Designing an antibody Fv against phosphocarrier protein HPr

Target, phosphocarrier protein HPr: MATRNLVINDPVGIHARPAAMFAQAVTASGQTVTIAKEGGNAVPAGSILSIMGLGIKQGDTVVINVEGDNAEAVADNLANILVNAE

Starting Fv, with heavy (HC) and light (LC) chains each numbered sequentially: VH: EVQLVESGGVVVQPGGSLRLSCAASGFTLINTLVSWVRQAPGKGLEWVSLIVVEAGTTYYADSVKGRFTISRDNSKNSLYLQMSSLRAEDTALYYCASTTDDEELLATGAMDVWGKGTTVTVSS VL: DIQMTQSPSSLSASVGDRVTITCQASQVIHSYLNWYQQKPGKAPKLLIYDASKLQTGVPSRFSGSGSGTDFTFTISSLQPEDIATYYCQQGDSERSTFGPGTKVDIK

Predicted starting complex, target first:
Amino acid sequence: MATRNLVINDPVGIHARPAAMFAQAVTASGQTVTIAKEGGNAVPAGSILSIMGLGIKQGDTVVINVEGDNAEAVADNLANILVNAE
Amino acid sequence: EVQLVESGGVVVQPGGSLRLSCAASGFTLINTLVSWVRQAPGKGLEWVSLIVVEAGTTYYADSVKGRFTISRDNSKNSLYLQMSSLRAEDTALYYCASTTDDEELLATGAMDVWGKGTTVTVSS
Amino acid sequence: DIQMTQSPSSLSASVGDRVTITCQASQVIHSYLNWYQQKPGKAPKLLIYDASKLQTGVPSRFSGSGSGTDFTFTISSLQPEDIATYYCQQGDSERSTFGPGTKVDIK
């Protein structure tokens, strides 16, 4: 299991496009991935609706958890997607 | 058949309150993204609000923020738009419209299912 | 909020003509632009999503193109049933916005 914590700096937070990019990468990874707002409940990260439902805003910390054989590499890729989303 | 039906539109006084309903049949709203979109007489389409139905997360246009509230009743497969402090400029045909849980539709915010609308008239 | 503009505001054309409508966003929205048809007295109907993808059941004479801020909607051969107002809509943010619409009539 790999965990990544990151602060979201995008002024709009995680909106539809970053959520879609993230969910697509989760599905392509074939791994079990969850995402949560820090201190909140984790949701399935392959669901655009679930990610949008978190209501992540600028300044929020998100927690990404990846389970599977390639968890560390998948976690790094997913964290980079949110950092580089635009 | 997949269908959305709005109801509750009536004539109300300025400053009044009104609740609109949006009921779905042939599909489950909880797995969708739903918007309220309005159209003033002879005018174009104006987005009003959006809900991620399962999570209950909501967004509002600045023109209605603080006055309009979306709520849901998943047991009735329905959404509601509670309107308060109504103004003449809120006069419009109100649609509810959903985005099917499809990767490309969700990413673009496309609204693939629309109701027929319900008319709200705010008149003194 | 992202401002959307459309040109022209209205047009008249003959059956069989190629019709082109443009839509412009006030900031980059990538390909997250959708096109709707609204016939008089009817609800809007989704025709094109993601700038260029045809919704199921929509005739192939309708097409869309563009990315970034400039988008084009085309009816390759106008038909009588295409009399409607056409709207673009950006979905790059949850705070969606529509263009003002383009009314299409037949001469």

All structures and binding outcomes here were computed, not measured in an assay.

Round 1 tried LC E94Y. The glutamate had rested against target H15 and M52 and hydrogen-bonded to the A16 backbone. The mutation was predicted to tighten binding and was kept. Tyrosine contacted all three residues and bonded to the target I14 backbone, so a ring probably suited this partly nonpolar patch better than a charge.

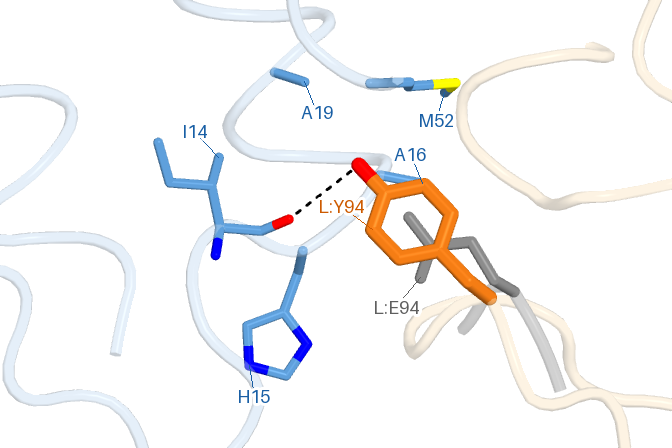
LC E94Y near target I14, H15, A16 and M52, with the old side chain gray, the new orange and the target blue. Only one of the repeated predictions is pictured each time, with dashes for its possible hydrogen bonds; the text counts only contacts that most of the models share.

Round 2 combined HC T32S, LC Y32S and LC D92E. The threonine had grazed target L49, the tyrosine had lain against R17, and the aspartate had bonded to H15 and A16. The modelled complex bound more tightly than the best design so far, and all three were kept. LC S32 now hydrogen-bonded to target R17, a plausible source of the gain, while LC E92 held only H15 and HC S32 stayed peripheral.

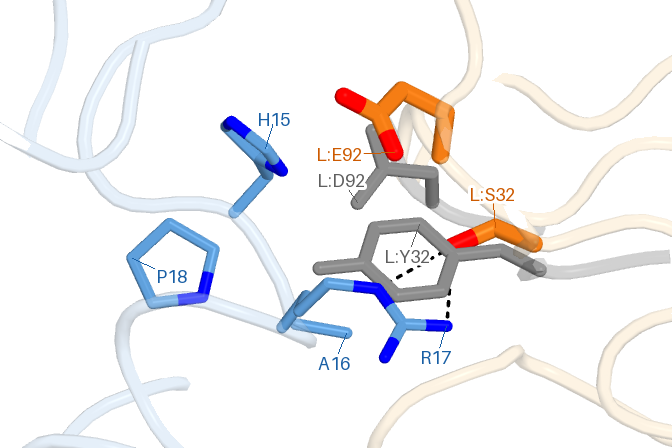
LC D92E and Y32S near target H15, A16 and R17.

Round 3 paired HC T108F, at the fringe of target R17, with LC E92L, which sat against target H15. The prediction was for binding to fall sharply, and both were dropped. Their own contacts persisted, but target R17 lost its hydrogen bonds to LC S31 and S32 and its salt bridge to LC D50, which likely explained the fall.

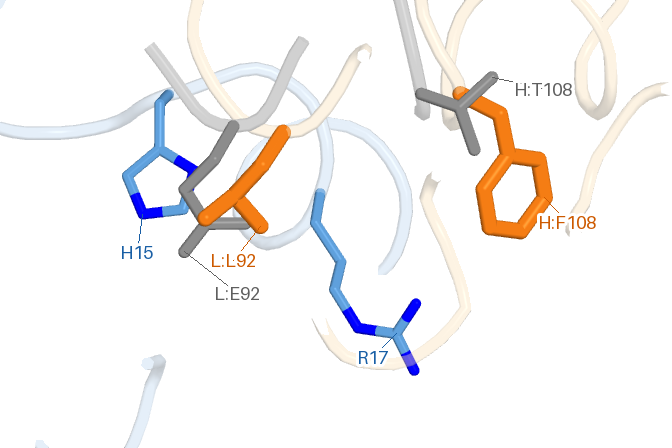
LC E92L and HC T108F near target H15 and R17.

Round 4 made HC E103V and G109L. The glutamate had touched target I48, while the glycine had no stable partner. Computed binding strength grew, and both were kept. Valine reached target Q24 as well as I48, and leucine met A16. The added packing apparently outweighed losing the LC Y94 bond to target I14 and LC E92 packing against target H15.

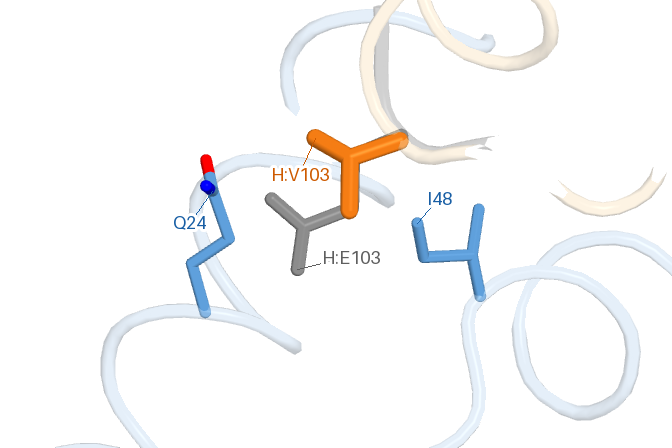
HC E103V near target Q24 and I48.

Round 5 tried HC L106K and LC D50T. The leucine had covered target I48 and L49, and the aspartate had paired with R17. The predicted interface became weaker, and neither was kept. Lysine retained only target L49, and R17 lost its bonds to LC 31, 32 and 50, though it gained one to LC H30. Either mutation could have been responsible.

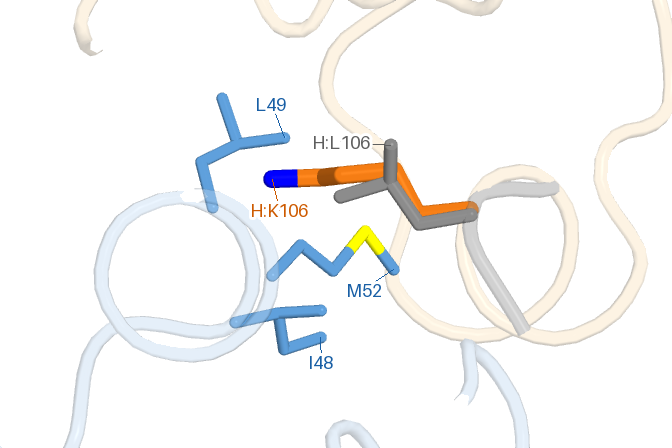
HC L106K near target I48, L49 and M52.

Round 6 combined HC V52A, HC A107I and LC S32T. The valine had contacted target M52 and G53, and the other two had bonded to R17, alanine through its backbone. Binding was predicted to be far looser, and the set was dropped. LC T32 kept its bond, but HC A52 lost contact and HC I107 traded its bond for packing against target R17 and A20. A gap at HC 52 or crowding at HC 107 may have been the cause.

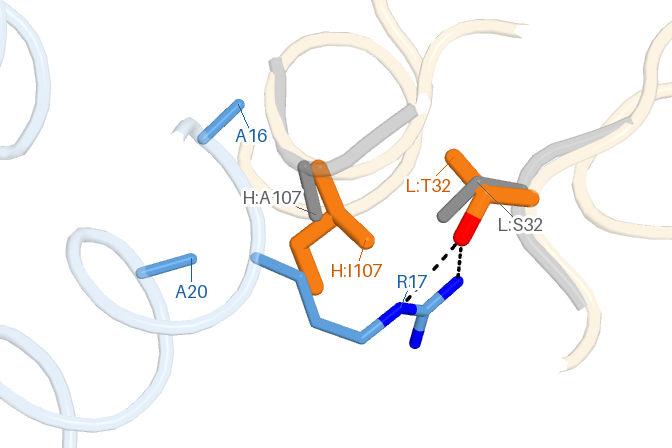
HC A107I and LC S32T near target R17 and A20.

Round 7 made the reversions HC L109G and LC E92D. The leucine had touched target A16, and the glutamate's backbone had bonded to H15. The modelled complex bound about as tightly as the best design so far, which stayed unchanged. Glycine lost contact, but aspartate bonded to target H15, A16 and R17, perhaps compensating.

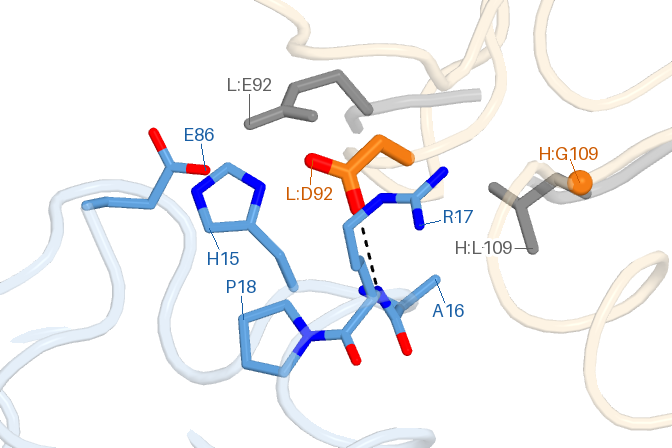
LC E92D and HC L109G near target H15, A16 and R17.

Round 8 tried HC N31R and L106Y. The asparagine had skimmed target L49, and the leucine had covered I48 and L49. Predicted binding went down, and both were dropped. The new residues kept those contacts, but HC V52 left target G53 and HC D101 left target L49, suggesting that the ring displaced its neighbors.

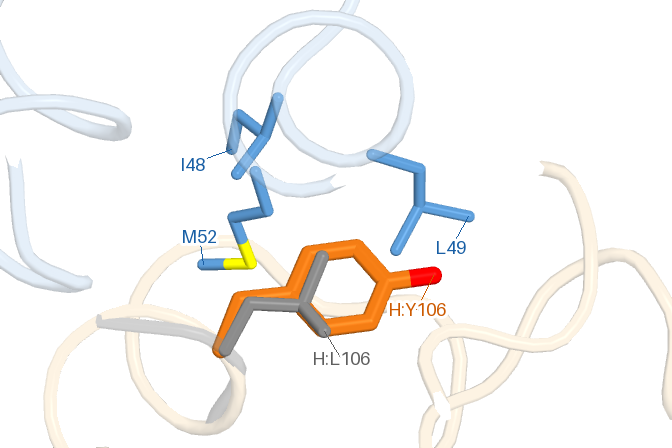
HC L106Y near target I48, L49 and M52.

Round 9 combined HC L33A, HC Y59N and LC Y94W. The old residues had respectively contacted target L49 and M52, grazed G55, and covered H15, A16 and M52. Computed binding strength shrank, and none was kept. Tryptophan gained target I14 but lost A16, asparagine made no lasting contact, and alanine hardly reached L49. Lost nonpolar packing at HC 33 was one plausible cause.

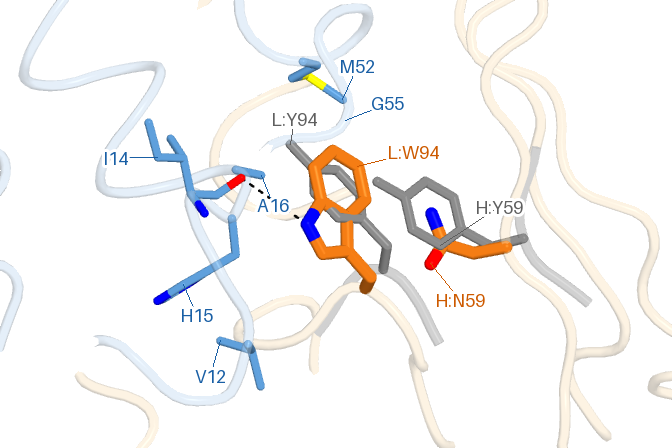
LC Y94W and HC Y59N near target I14, H15, M52 and G55.

Round 10 made HC T108V and LC S93L. The threonine had brushed target R17, and the serine had no regular partner. The predicted interface became stronger, and both were kept. Valine stayed peripheral, while leucine reached target V12. That new hydrophobic contact probably helped, although HC L33 slipped off target L49.

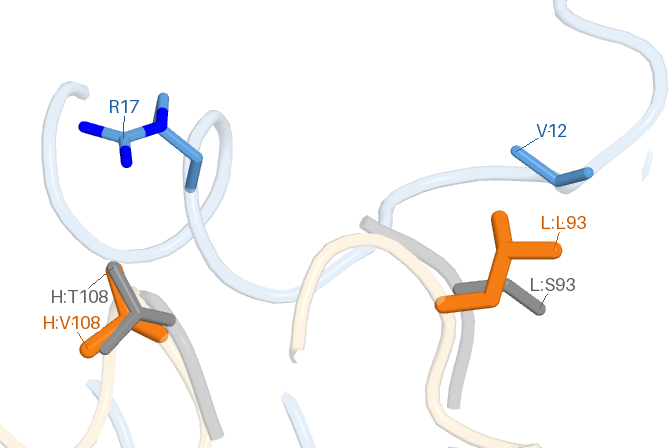
LC S93L and HC T108V near target V12 and R17.

Round 11 tried HC T57V, where threonine had touched target G53 and bonded to its backbone. Binding was predicted to be about as tight, and threonine stayed. Valine kept the packing without the hydrogen bond, which suggested that the bond added little.

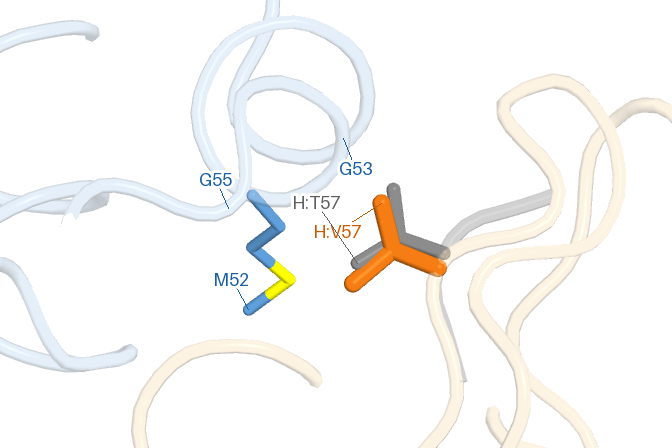
HC T57V near target M52, G53 and G55.

Round 12 combined HC V52I, LC Q55H and LC E92F. The valine had contacted target L49, M52 and G53, the glutamine nothing consistently, and the glutamate's backbone H15. The modelled complex bound about as tightly as the best design so far, and none was adopted. Isoleucine kept the same partners, histidine found none, and phenylalanine swapped the bond to target H15 for packing, seemingly an even trade.

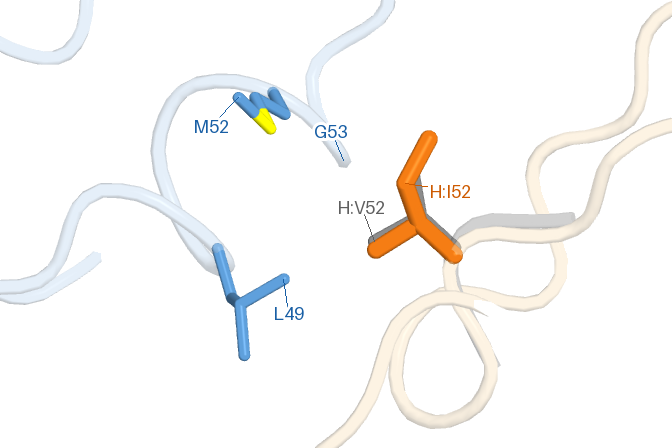
HC V52I near target L49, M52 and G53.

Round 13 tested HC L106K alone, replacing the leucine over target I48 and L49. The prediction was a steep drop in binding, and leucine stayed. Lysine still touched both, but HC D101 lost target L49 while HC L33 regained it. Placing a charge against two hydrophobic side chains was probably costly.

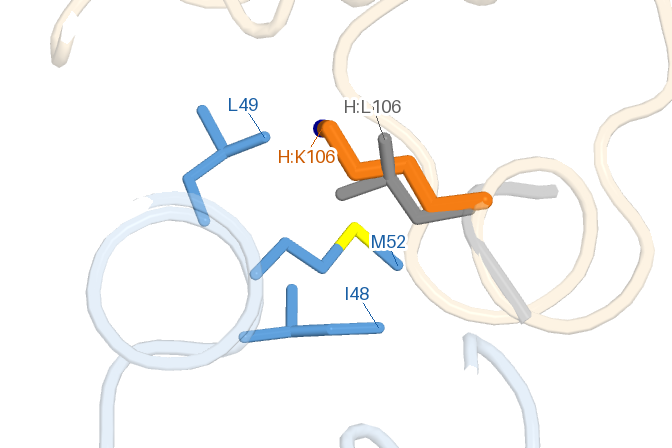
HC L106K beside target I48, L49 and M52.

Round 14 made HC S32R, HC A107L and LC D50F. The serine had grazed target L49, the alanine had lightly touched A16, R17, A20 and I48, and the aspartate had paired with R17. Computed binding strength shrank, and the set was dropped. HC R32 stayed peripheral, and leucine pressed against target R17 and A20. Target R17 lost its bonds to LC 31, 32 and 50, which a new salt bridge to LC E92 apparently could not replace.

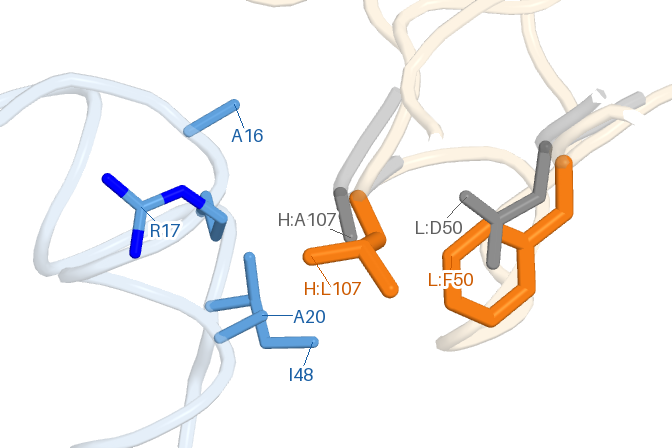
HC A107L and LC D50F near target R17 and A20.

Round 15 combined HC T57S, LC L93Y and LC Y94L. The threonine had bonded to target G53, the leucine had met V12, and the tyrosine had covered H15, A16 and M52. The predicted interface became weaker, and none was kept. Serine retained the bond and LC Y93 touched target V12 and H15, but LC L94 only brushed target M52. Losing the ring there seemed the likeliest cause.

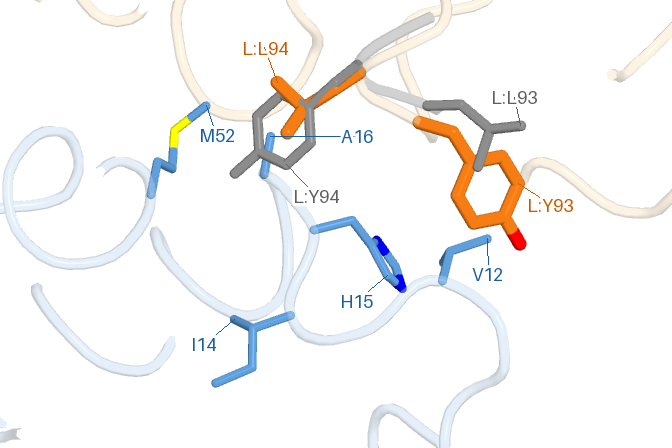
LC Y94L and L93Y near target V12, H15, A16 and M52.

Round 16 tried HC L106F and L109F. The first leucine had covered target I48 and L49, the second A16. Binding was predicted to be much looser, and both were dropped. The rings kept those contacts and HC F109 added target M52, but HC D101 lost target L49 and LC Y94 lost target A16, suggesting crowding.

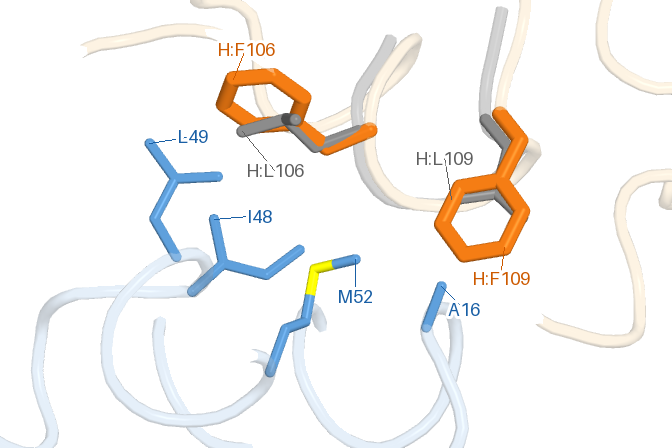
HC L106F and L109F near target A16, I48, L49 and M52.

Round 17 made LC E92N, where the glutamate's backbone had bonded to target H15. The modelled complex bound about as tightly as the best design so far, and glutamate stayed. Asparagine made the same bond, so the side chain probably mattered little.

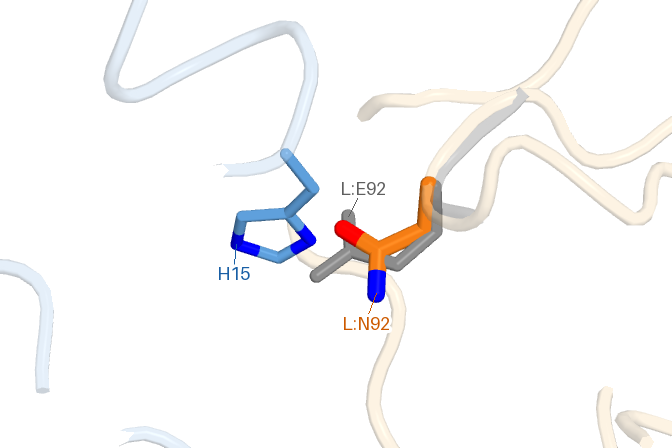
LC E92N near target H15.

Round 18 paired HC Y59F with LC S31D. The tyrosine had grazed target G55, and the serine had bonded to R17. Predicted binding was essentially flat, and neither was kept. Phenylalanine lost contact and aspartate hardly reached target R17. The contacts did not explain why the lost bond cost so little.

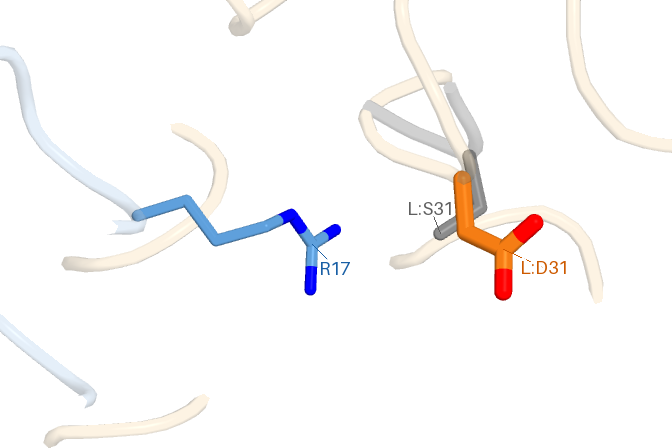
LC S31D near target R17.

The best design overall came from round 10 and carried HC T32S, E103V, T108V and G109L with LC Y32S, D92E, S93L and E94Y. It was predicted to bind far better than the start, with a confidently modelled interface.

Final design: VH: EVQLVESGGVVVQPGGSLRLSCAASGFTLINSLVSWVRQAPGKGLEWVSLIVVEAGTTYYADSVKGRFTISRDNSKNSLYLQMSSLRAEDTALYYCASTTDDVELLAVLAMDVWGKGTTVTVSS VL: DIQMTQSPSSLSASVGDRVTITCQASQVIHSSLNWYQQKPGKAPKLLIYDASKLQTGVPSRFSGSGSGTDFTFTISSLQPEDIATYYCQQGELYRSTFGPGTKVDIK

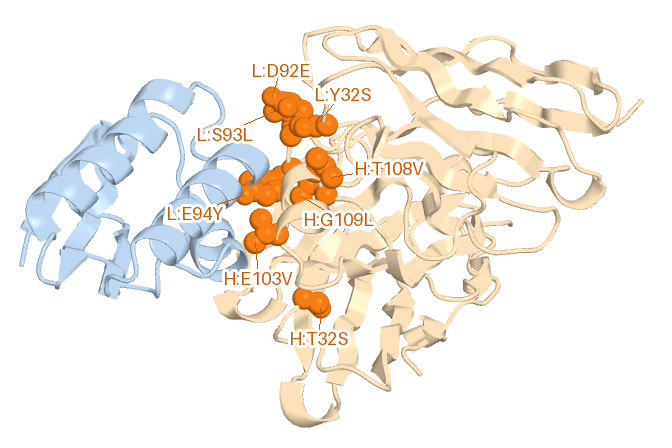
The final complex, with the target pale blue, the binder pale orange and mutated side chains as orange spheres.

Overall, the predictions favored medium-sized aliphatic residues against target I48, L49 and M52. The clearest case was leucine at HC 106, with support from combined mutations for HC L33, V52 and V103. They also favored tyrosine at LC 94 over target H15, A16 and M52, probably leucine at LC 93 against target V12, and the polar set of LC S31, S32 and D50 around target R17, although LC S31 appeared replaceable. HC 57 and LC 92 tolerated some variation. The predictions argued against lysine at HC 106 and, from combined mutations only, against rings at HC 106, 108 or 109, added bulk at HC 107, alanine at HC 33 or 52, and loss of the LC D50 salt bridge.